The target was the YcfA-like protein, with the sequence: MSRLPTLSGRELVSILQRLGYAVVRQRGSHMRLRHPTDPSRKPTTVPDHRELKPGTLHAILRDAALTVEQLREML

The starting antibody Fv, numbered sequentially along each chain, was: VH: QVQLVQSGAEVKKPGASVKVSCKASGYTSTSNLLHWVRQAPGQRPEWMGWILRKSGLTKYSQKFQDRVNLTRDTSASTVFMELINLRFEDTAIYYCIRLVGEGPWGQGTLVTVSS VL: EIVLTQSPLSLPVTLGQPASISCRSSQDLKFIFLGSAFNWFQQRPGQSPRRLIYKASNRDSGVPDRFSGSGSGTDFTLRISRVEAEDIGVYYCMQYLQPPATFGQGTRLEIK

Co-folded model of the target and the binder:
């Protein structure tokens, strides 16, 4: 099992944008992202935290159809 | 220090395909995302797509997605850009690059499409 | 896709004088966080492009301090405080907020 990397919400948003996600709104510390053309990459919400909790990160990766290994390659 | 070394120039006929290689030397784990960009004579550079060297995940420009294929070898040290059904307007220098962060452009590979 | 429009497209300058190049984005780039979403490149004659500025205002390694970048949102500027002969070439702005990455038309800088 690969260890989950530590990263901020803003680092993850940057990675999701490279996959083609767009930030569609921000409410407080939460950023909502949608992929305009790829249905396998579901809408997701990323908190603007300095360090994302593991459960939150796993949920976002699941929404985005992004493996931990792919995430590491994009850091 | 990472260097990107590309395969040599190619001359192709319309309708053919070309496969350009790009080998990273001095590889580090942070150098996994490689972009491909081309530049036709007198034109601005044009982004074609990217590949993650280890997993093989790709993202293509919509303009090229029907004709470009990005792959890598089993060692992940070399990536390949294949462009099929070549046209005269595909004559360009093709670069592999690290677009984000500090890093080199490859030296470029001239592909000439000529009858 | 995001269109970048550079001006001027041709820029003759006298050695030692300042030069300024503008780049306008068709979309607001206000969600640039980490990574280099807006860059400036220099292409000397016969060479591949070289990055000068990343994240709109940060000089890349080895770039002389006479180069500076500024701007945000839709309007960005590259400035050369004192043009030298080695600065001849074409300058491109580039964005990669999201795919596709796009470049401006280029500004040809020449010494008059």
């Amino acid at each position: 099992m690969s260890r989950l990397p530590t990263l901020s919400g803003r680092e993850l948003v940057s990675i999701l944008q490279r996959l083609g996600y767009a930030v569609v709104r921000q409410r407080g510390s939460h950023m909502r992202l949608r992929h305009p053309t790829d249905p396998s990459r579901k809408p997701t919400t990323v908190p603007d935290h300095r360090e994302l909790k593991p459960g939150t990160l796993h949920a976002i990766l699941r929404d985005a159809a992004l493996t931990v290994e792919q995430l590491r390659e994009m850091l | 220090q990472v260097q990107l070394v590309q395969s040599g120039a190619e001359v192709k006929k319309p309708g053919a395909s070309v496969k350009v290689s790009c080998k990273a030397s001095g590889y580090t784990s942070t150098s996994n995302l490689l972009h491909w960009v081309r530049q036709a004579p007198g034109q601005r550079p044009e982004w074609m797509g990217w590949i993650l060297r280890k997993s093989g995940l790709t993202k293509y420009s919509q303009k090229f997605q029907d004709r470009v294929n990005l792959t890598r070898d089993t060692s992940a040290s070399t990536v390949f850009m294949e462009l099929i059904n070549l046209r005269f307007e595909d004559t360009a220098i093709y670069y592999c690059i690290r677009l984000v962060g500090e890093g080199p452009w490859g030296q470029g590979t001239l592909v000439t499409v000529s009858s | 896709e995001i269109v970048l429009t550079q001006s001027p497209l041709s820029l003759p300058v006298t050695l030692g004088q300042p030069a300024s190049i503008s780049c306008r984005s068709s979309q607001d780039l206000k969600f640039i966080f980490l990574g280099s979403a807006f860059n400036w490149f220099q292409q000397r004659p016969g060479q591949s492009p070289r990055r000068l500025i990343y994240k709109a205002s940060n000089r890349d390694s080895g770039v002389p301090d006479r180069f500076s970048g500024s701007g945000s949102g839709t309007d960005f500027t590259l400035r050369i405080s004192r043009v030298e002969a080695e600065d001849i070439g074409v300058y491109y702005c580039m964005q990669y907020l999201q795919p596709p990455a796009t470049f401006g038309q280029g500004t040809r800088l020449e010494i008059k």

All structures and binding effects described here were predicted by computation, and none was measured in the laboratory.

## Trial 1: light-chain F33R/P99L

In the starting design, light-chain Phe33 in CDR-L1 lay against target Arg10, and Pro99 in CDR-L3 met target Arg18 and Gly20. After F33R/P99L, the binder showed a large loss in predicted affinity. The variant could not be placed on the target with confidence. An arginine facing Arg10 may have been repelled, and removing the proline may have loosened CDR-L3, but the two effects could not be separated.

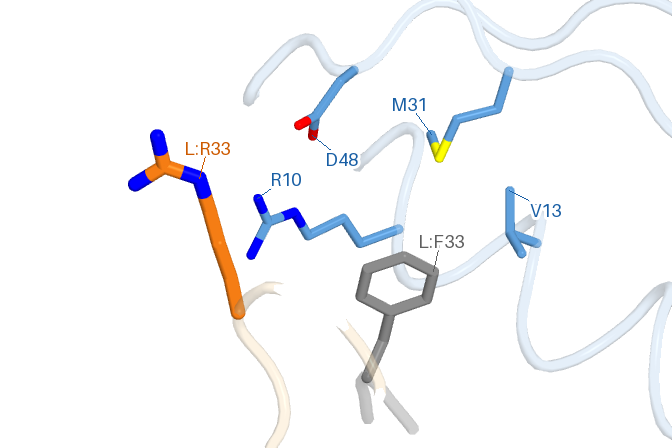
Light-chain F33R laid onto the earlier design's pose near target Arg10, Val13, Met31 and Asp48, with the old side chain gray, the new one orange and target residues blue. Here and below, any dashes link polar atoms that lie close in one sampled model; the discussion ignores those that don't recur across predictions.

## Trial 2: heavy-chain L57Y and light-chain P99W

This trial replaced heavy-chain Leu57, which touched target Gln70 from CDR-H2, and light-chain Pro99, beside target Arg18 and Gly20. The result was a far worse binder in the prediction, with no reliable binding arrangement. Both swaps introduced larger aromatic side chains, and either might have crowded the interface.

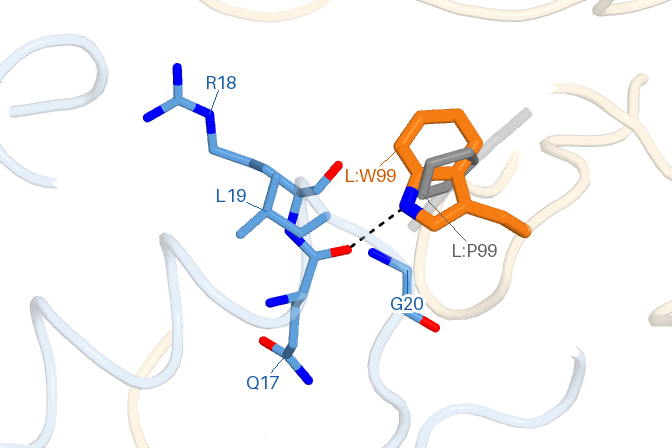
Light-chain P99W with target Gln17, Arg18, Leu19 and Gly20.

## Trial 3: heavy-chain L52F

Heavy-chain Leu52 in CDR-H2 rested on a helical patch formed by target Gln70, Glu73 and Met74. Computationally, L52F appeared to compromise binding severely, and the placement of the antibody became uncertain. Because this swap was made alone, it showed that hydrophobic character was not enough here. The flat, rigid ring probably fitted the helix less well than leucine did.

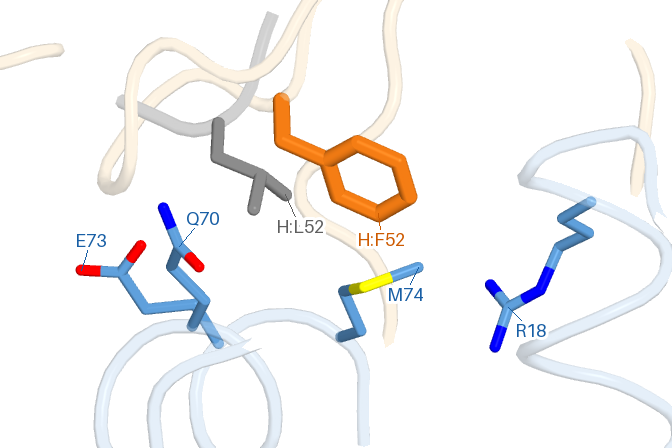
Heavy-chain L52F with target Arg18, Gln70, Glu73 and Met74.

## Trial 4: light-chain F33K/L34I

Light-chain Phe33 contacted target Arg10, while its neighbor Leu34 only grazed target Arg10, Glu11 and Ser14. After F33K/L34I, the binder showed approximate parity in predicted affinity with the best design so far, still the starting one, and the swaps were not kept. Lys33 made no lasting contact, whereas Ile34 settled against the residues that leucine had grazed. A gain at one position may have offset a loss at the other.

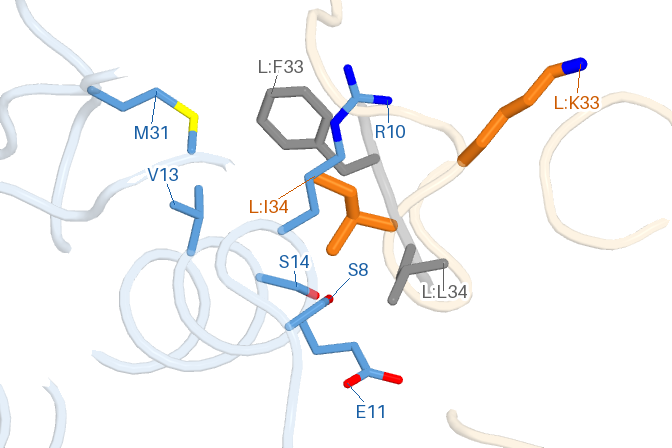
Light-chain F33K/L34I with target Ser8, Arg10, Glu11, Val13, Ser14 and Met31.

## Trial 5: heavy-chain S55T and light-chain L97E

Heavy-chain Ser55 in CDR-H2 hydrogen-bonded to target Glu73 through both backbone and side chain, and light-chain Leu97 in CDR-L3 brushed target Gln17. Together, S55T and L97E gave a much worse predicted binder that lacked a dependable position on the target. Threonine retains the hydroxyl, but its extra methyl group could have disturbed the loop around Glu73. Alternatively, the glutamate may have placed a charge where it was poorly solvated.

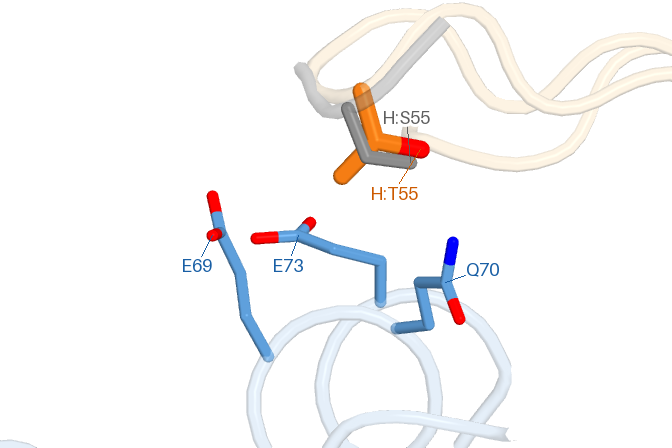
Heavy-chain S55T with target Glu69, Gln70 and Glu73.

## Trial 6: light-chain A37N

Light-chain Ala37 in CDR-L1 had no persistent contact with the target. In the prediction, A37N appeared to boost binding, and the variant became the best design so far. Asn37 reached target Ser14, though only marginally. So light a contact did not readily explain the gain, and the polar amide may instead have helped to steady the loop.

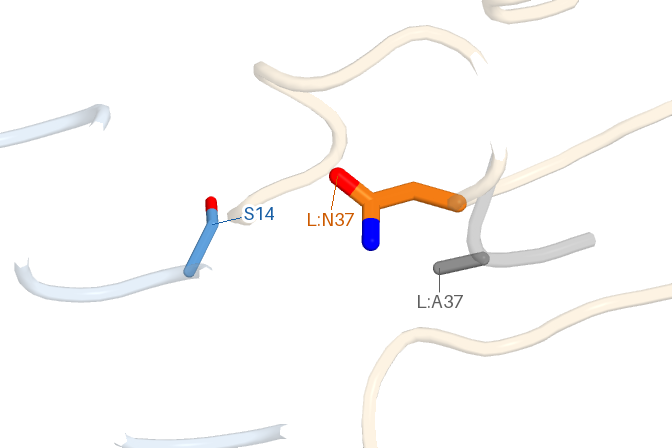
Light-chain A37N with target Ser14.

## Trial 7: heavy-chain K59Y/V100I

Heavy-chain Lys59 in CDR-H2 skimmed target Arg18, Leu19, Gly20 and His35, and Val100 in CDR-H3 just reached target Leu75. After K59Y/V100I, the binder showed a gain in predicted affinity over the best design so far, and both swaps were carried forward. Tyr59 lay against target Gly20, Ile100 met target Arg18, and light-chain Phe33 gained a contact with target Met31. Glycine leaves its backbone exposed to a flat ring, and removing lysine may also have eased repulsion near Arg18. Neither swap could be credited alone from this trial.

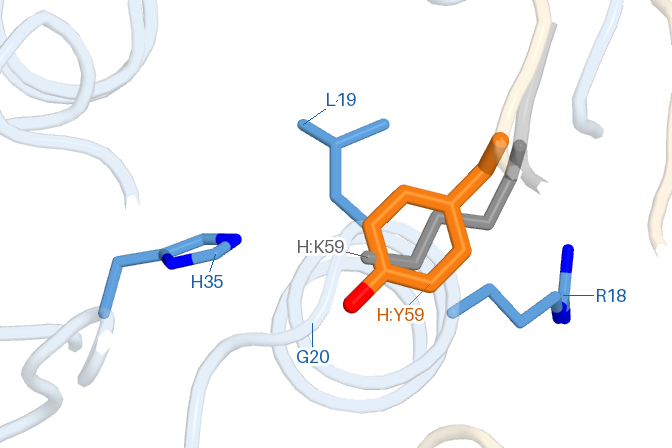
Heavy-chain K59Y with target Arg18, Leu19, Gly20 and His35.

## Trial 8: heavy-chain L52W and light-chain Y96P

Heavy-chain Leu52 sat on target Gln70, Glu73 and Met74, while light-chain Tyr96 in CDR-L3 leaned on target Arg18. Replacing them with tryptophan and proline produced a far worse binder by prediction, and no trustworthy complex emerged. Tryptophan may have suited the helix poorly, as phenylalanine apparently had. Proline also removed the ring beside Arg18 and could have reshaped CDR-L3.

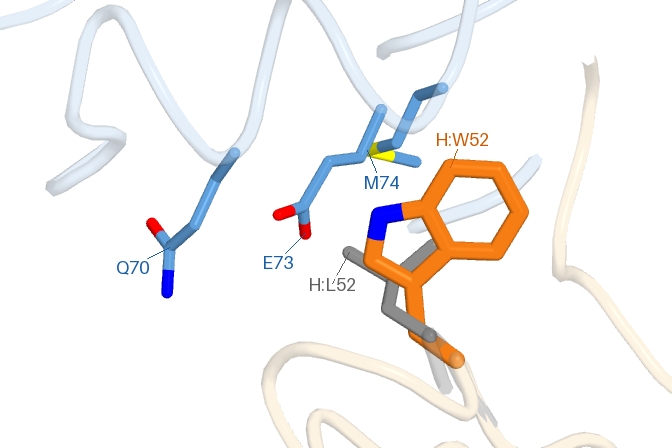
Heavy-chain L52W with target Gln70, Glu73 and Met74.

## Trial 9: heavy-chain L52I and light-chain F31W

Here heavy-chain Leu52, on the Gln70–Met74 helix of the target, was changed together with light-chain Phe31, which touched target Val23 from CDR-L1. The pair appeared to compromise predicted binding greatly. Trp31 spread across the strand residues Val23, Gln26 and Met31. Ile52, however, kept Glu73 and Met74 while losing Gln70, and heavy-chain Lys54 lost its backbone hydrogen bond to Glu73. Isoleucine branches closer to the backbone than leucine and may have displaced CDR-H2, although a cost from the tryptophan could not be excluded.

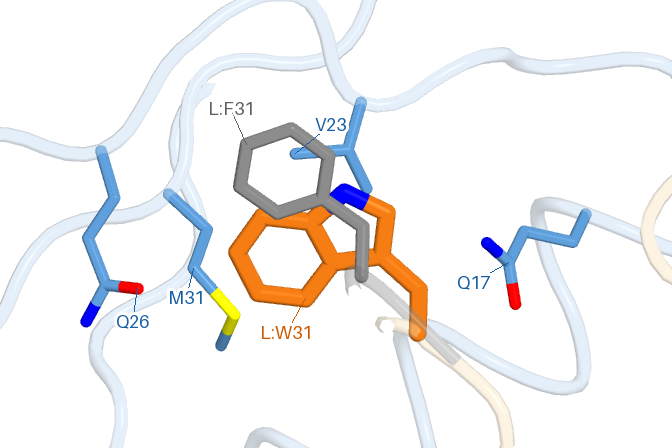
Light-chain F31W with target Gln17, Val23, Gln26 and Met31.

## Trial 10: heavy-chain L99E/G103S

Neither heavy-chain Leu99 nor Gly103, both in CDR-H3, was in sustained contact with the target. After L99E/G103S, the binder showed a gain in computed affinity and became the best design so far. The new residues also stayed clear of the target. Elsewhere, light-chain Phe31 gained target Met31, and heavy-chain Ile100 lost target Arg18. These contacts did not explain the improvement, which may have arisen indirectly through the shape or charge of CDR-H3.

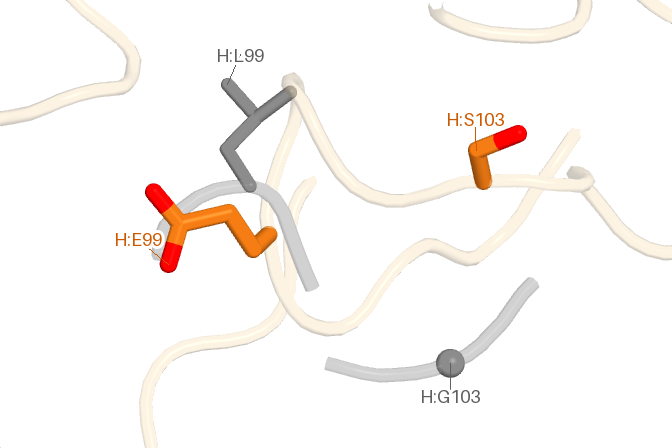
Heavy-chain L99E/G103S, with no target residue close enough to be drawn.

## Trial 11: heavy-chain Y59G

In the best design so far, heavy-chain Tyr59 covered target Leu19 and Gly20. Y59G yielded a worse predicted binder. Gly59 held no contact, heavy-chain Trp50 lost target Met74, and light-chain Phe31 and Phe33 lost target Met31 and Val13, respectively. New contacts from light-chain Leu34 to target Arg10 and Val13 did not compensate. This single swap suggested that the tyrosine both supplied contact surface and helped to seat the rest of the interface.

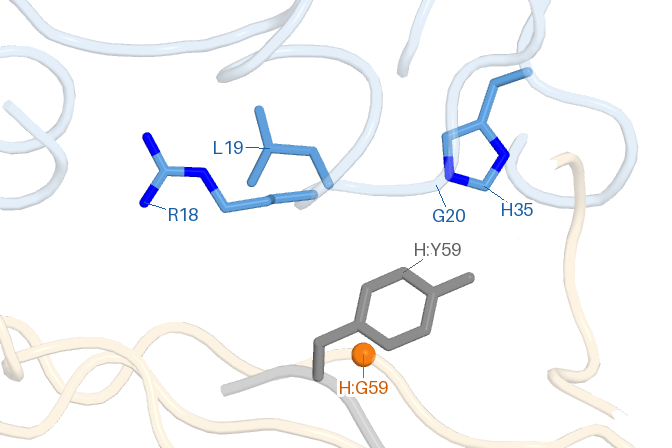
Heavy-chain Y59G with target Arg18, Leu19, Gly20 and His35.

## Trial 12: heavy-chain Y59K and light-chain F31L

Heavy-chain Tyr59, over target Leu19 and Gly20, was returned to lysine, and leucine replaced light-chain Phe31, which by then spanned target Val23, Gln26 and Met31. According to the prediction, the swaps compromised binding. Lys59 only brushed target Arg18, Leu19 and His35, Leu31 made no stable contact, and light-chain Leu34 lost target Ser14. Both positions had given up a broad aromatic face, and either loss could have contributed.

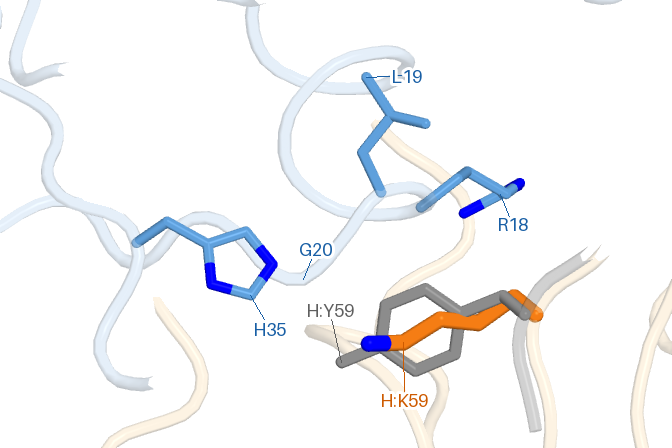
Heavy-chain Y59K with target Arg18, Leu19, Gly20 and His35.

## Trial 13: heavy-chain L52Y and light-chain Y96K

Heavy-chain Leu52 contacted target Gln70, Glu73 and Met74, and light-chain Tyr96 lay along target Arg18 with a backbone hydrogen bond to it. After L52Y and Y96K, the binder showed a loss in predicted affinity relative to the best design so far.

Tyr52 kept Glu73 and Met74 but exchanged Gln70 for Arg18, to which it hydrogen-bonded. Heavy-chain Trp50 also reached Arg18, and heavy-chain Asn32 gained a hydrogen bond to Glu73. In the light chain, Lys96 disengaged, Phe31 lost target Gln26 and Met31, and Leu34 lost target Ser14. A ring could thus be accommodated at position 52, but the added bonds apparently did not repay the losses, perhaps partly because lysine was repelled by Arg18.

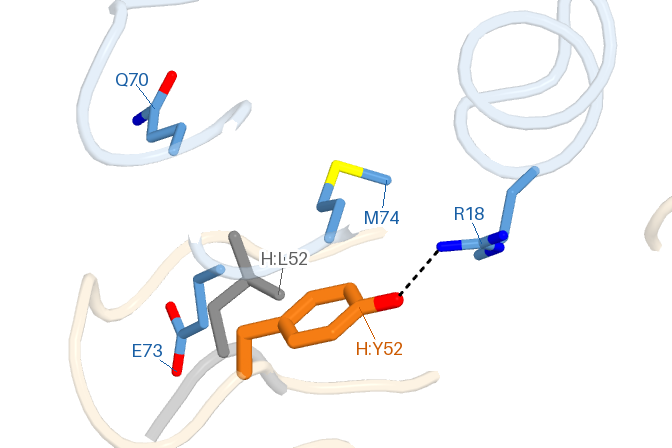
Heavy-chain L52Y with target Arg18, Gln70, Glu73 and Met74.

## Trial 14: light-chain F31L/F33N

Light-chain Phe31 rested on target Val23, Gln26 and Met31, and Phe33 on target Arg10, Val13 and Met31. F31L/F33N made a worse binder in the computation. Leu31 again failed to engage, and Asn33 retained only a glancing contact with Arg10. The smaller side chains probably could not cover this partly hydrophobic surface as the rings had.

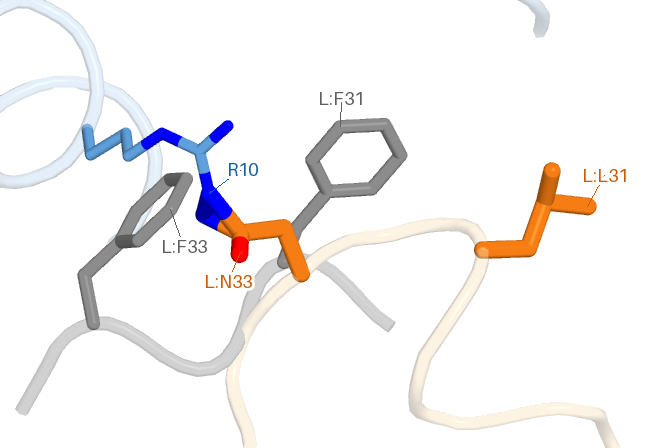
Light-chain F31L/F33N near target Arg10, with the old binder laid onto the new pose.

## Trial 15: heavy-chain N32D/L52I

Heavy-chain Asn32 in CDR-H1 touched target Glu73, which Leu52 also contacted along with Gln70 and Met74. N32D/L52I appeared to compromise predicted binding severely. Asp32 made only faint contact with Glu73, consistent with repulsion between carboxylates. Ile52 again lost Gln70, and both heavy-chain Lys54 and Ser55 lost their backbone hydrogen bonds to Glu73. The resemblance to trial 9 implicated isoleucine, although it was never tried alone.

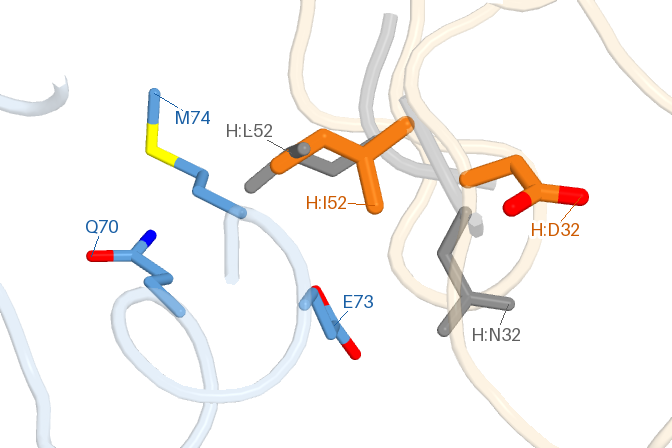
Heavy-chain N32D/L52I with target Gln70, Glu73 and Met74.

## The final design and the target's preferences

The best design overall came from trial 10 and carried light-chain A37N with heavy-chain K59Y/L99E/V100I/G103S. It was predicted to bind far better than the starting design, with a confidently modelled interface.

Its sequence was: VH: QVQLVQSGAEVKKPGASVKVSCKASGYTSTSNLLHWVRQAPGQRPEWMGWILRKSGLTYYSQKFQDRVNLTRDTSASTVFMELINLRFEDTAIYYCIREIGESPWGQGTLVTVSS VL: EIVLTQSPLSLPVTLGQPASISCRSSQDLKFIFLGSNFNWFQQRPGQSPRRLIYKASNRDSGVPDRFSGSGSGTDFTLRISRVEAEDIGVYYCMQYLQPPATFGQGTRLEIK

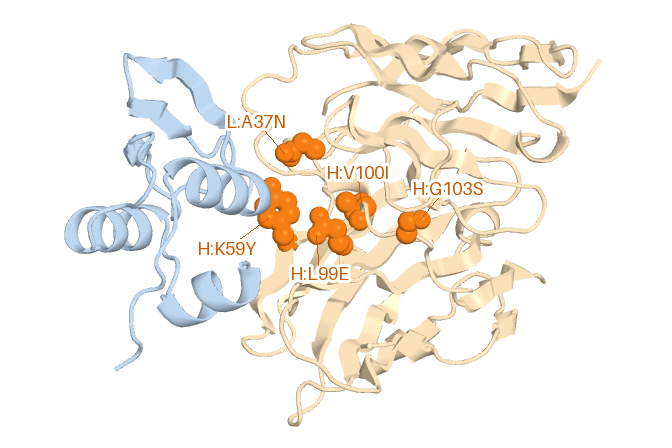
The whole final complex, with the target pale blue, the binder pale orange and side chains that differ from the start as orange spheres.

On the target's Gln70–Met74 helix, the predictions favored leucine at heavy-chain 52, with heavy-chain Lys54 and Ser55 hydrogen-bonded to Glu73, neutral Asn32 alongside and Leu57 against Gln70. Every variant with an aromatic residue or isoleucine at position 52 fared worse, although only phenylalanine was tested alone.

Around target Arg18, Leu19 and Gly20, the predictions favored aromatic surfaces and hydrogen bonds. Heavy-chain Tyr59 covered Leu19 and Gly20, while heavy-chain Trp50 bridged Leu19 and Met74 and bonded to the backbone of Arg18. Light-chain Tyr96, Pro99 and Ser36 also engaged that arginine. The neighboring surface of target Val13, Val23 and Met31 was served by phenylalanines at light-chain 31 and 33, although the latter could be replaced without a net loss when Ile34 accompanied the change. At the margins, the predictions favored light-chain Asn37 and the heavy-chain Glu99/Ser103 pair, for reasons the contacts left unclear.

The predictions argued against removing the ring at heavy-chain 59 or disturbing the hold of CDR-H2 on Glu73. Less directly, since the evidence came from paired swaps, they discouraged shrinking light-chain Phe31, replacing light-chain Pro99, or placing like charges beside target Arg18 and Glu73.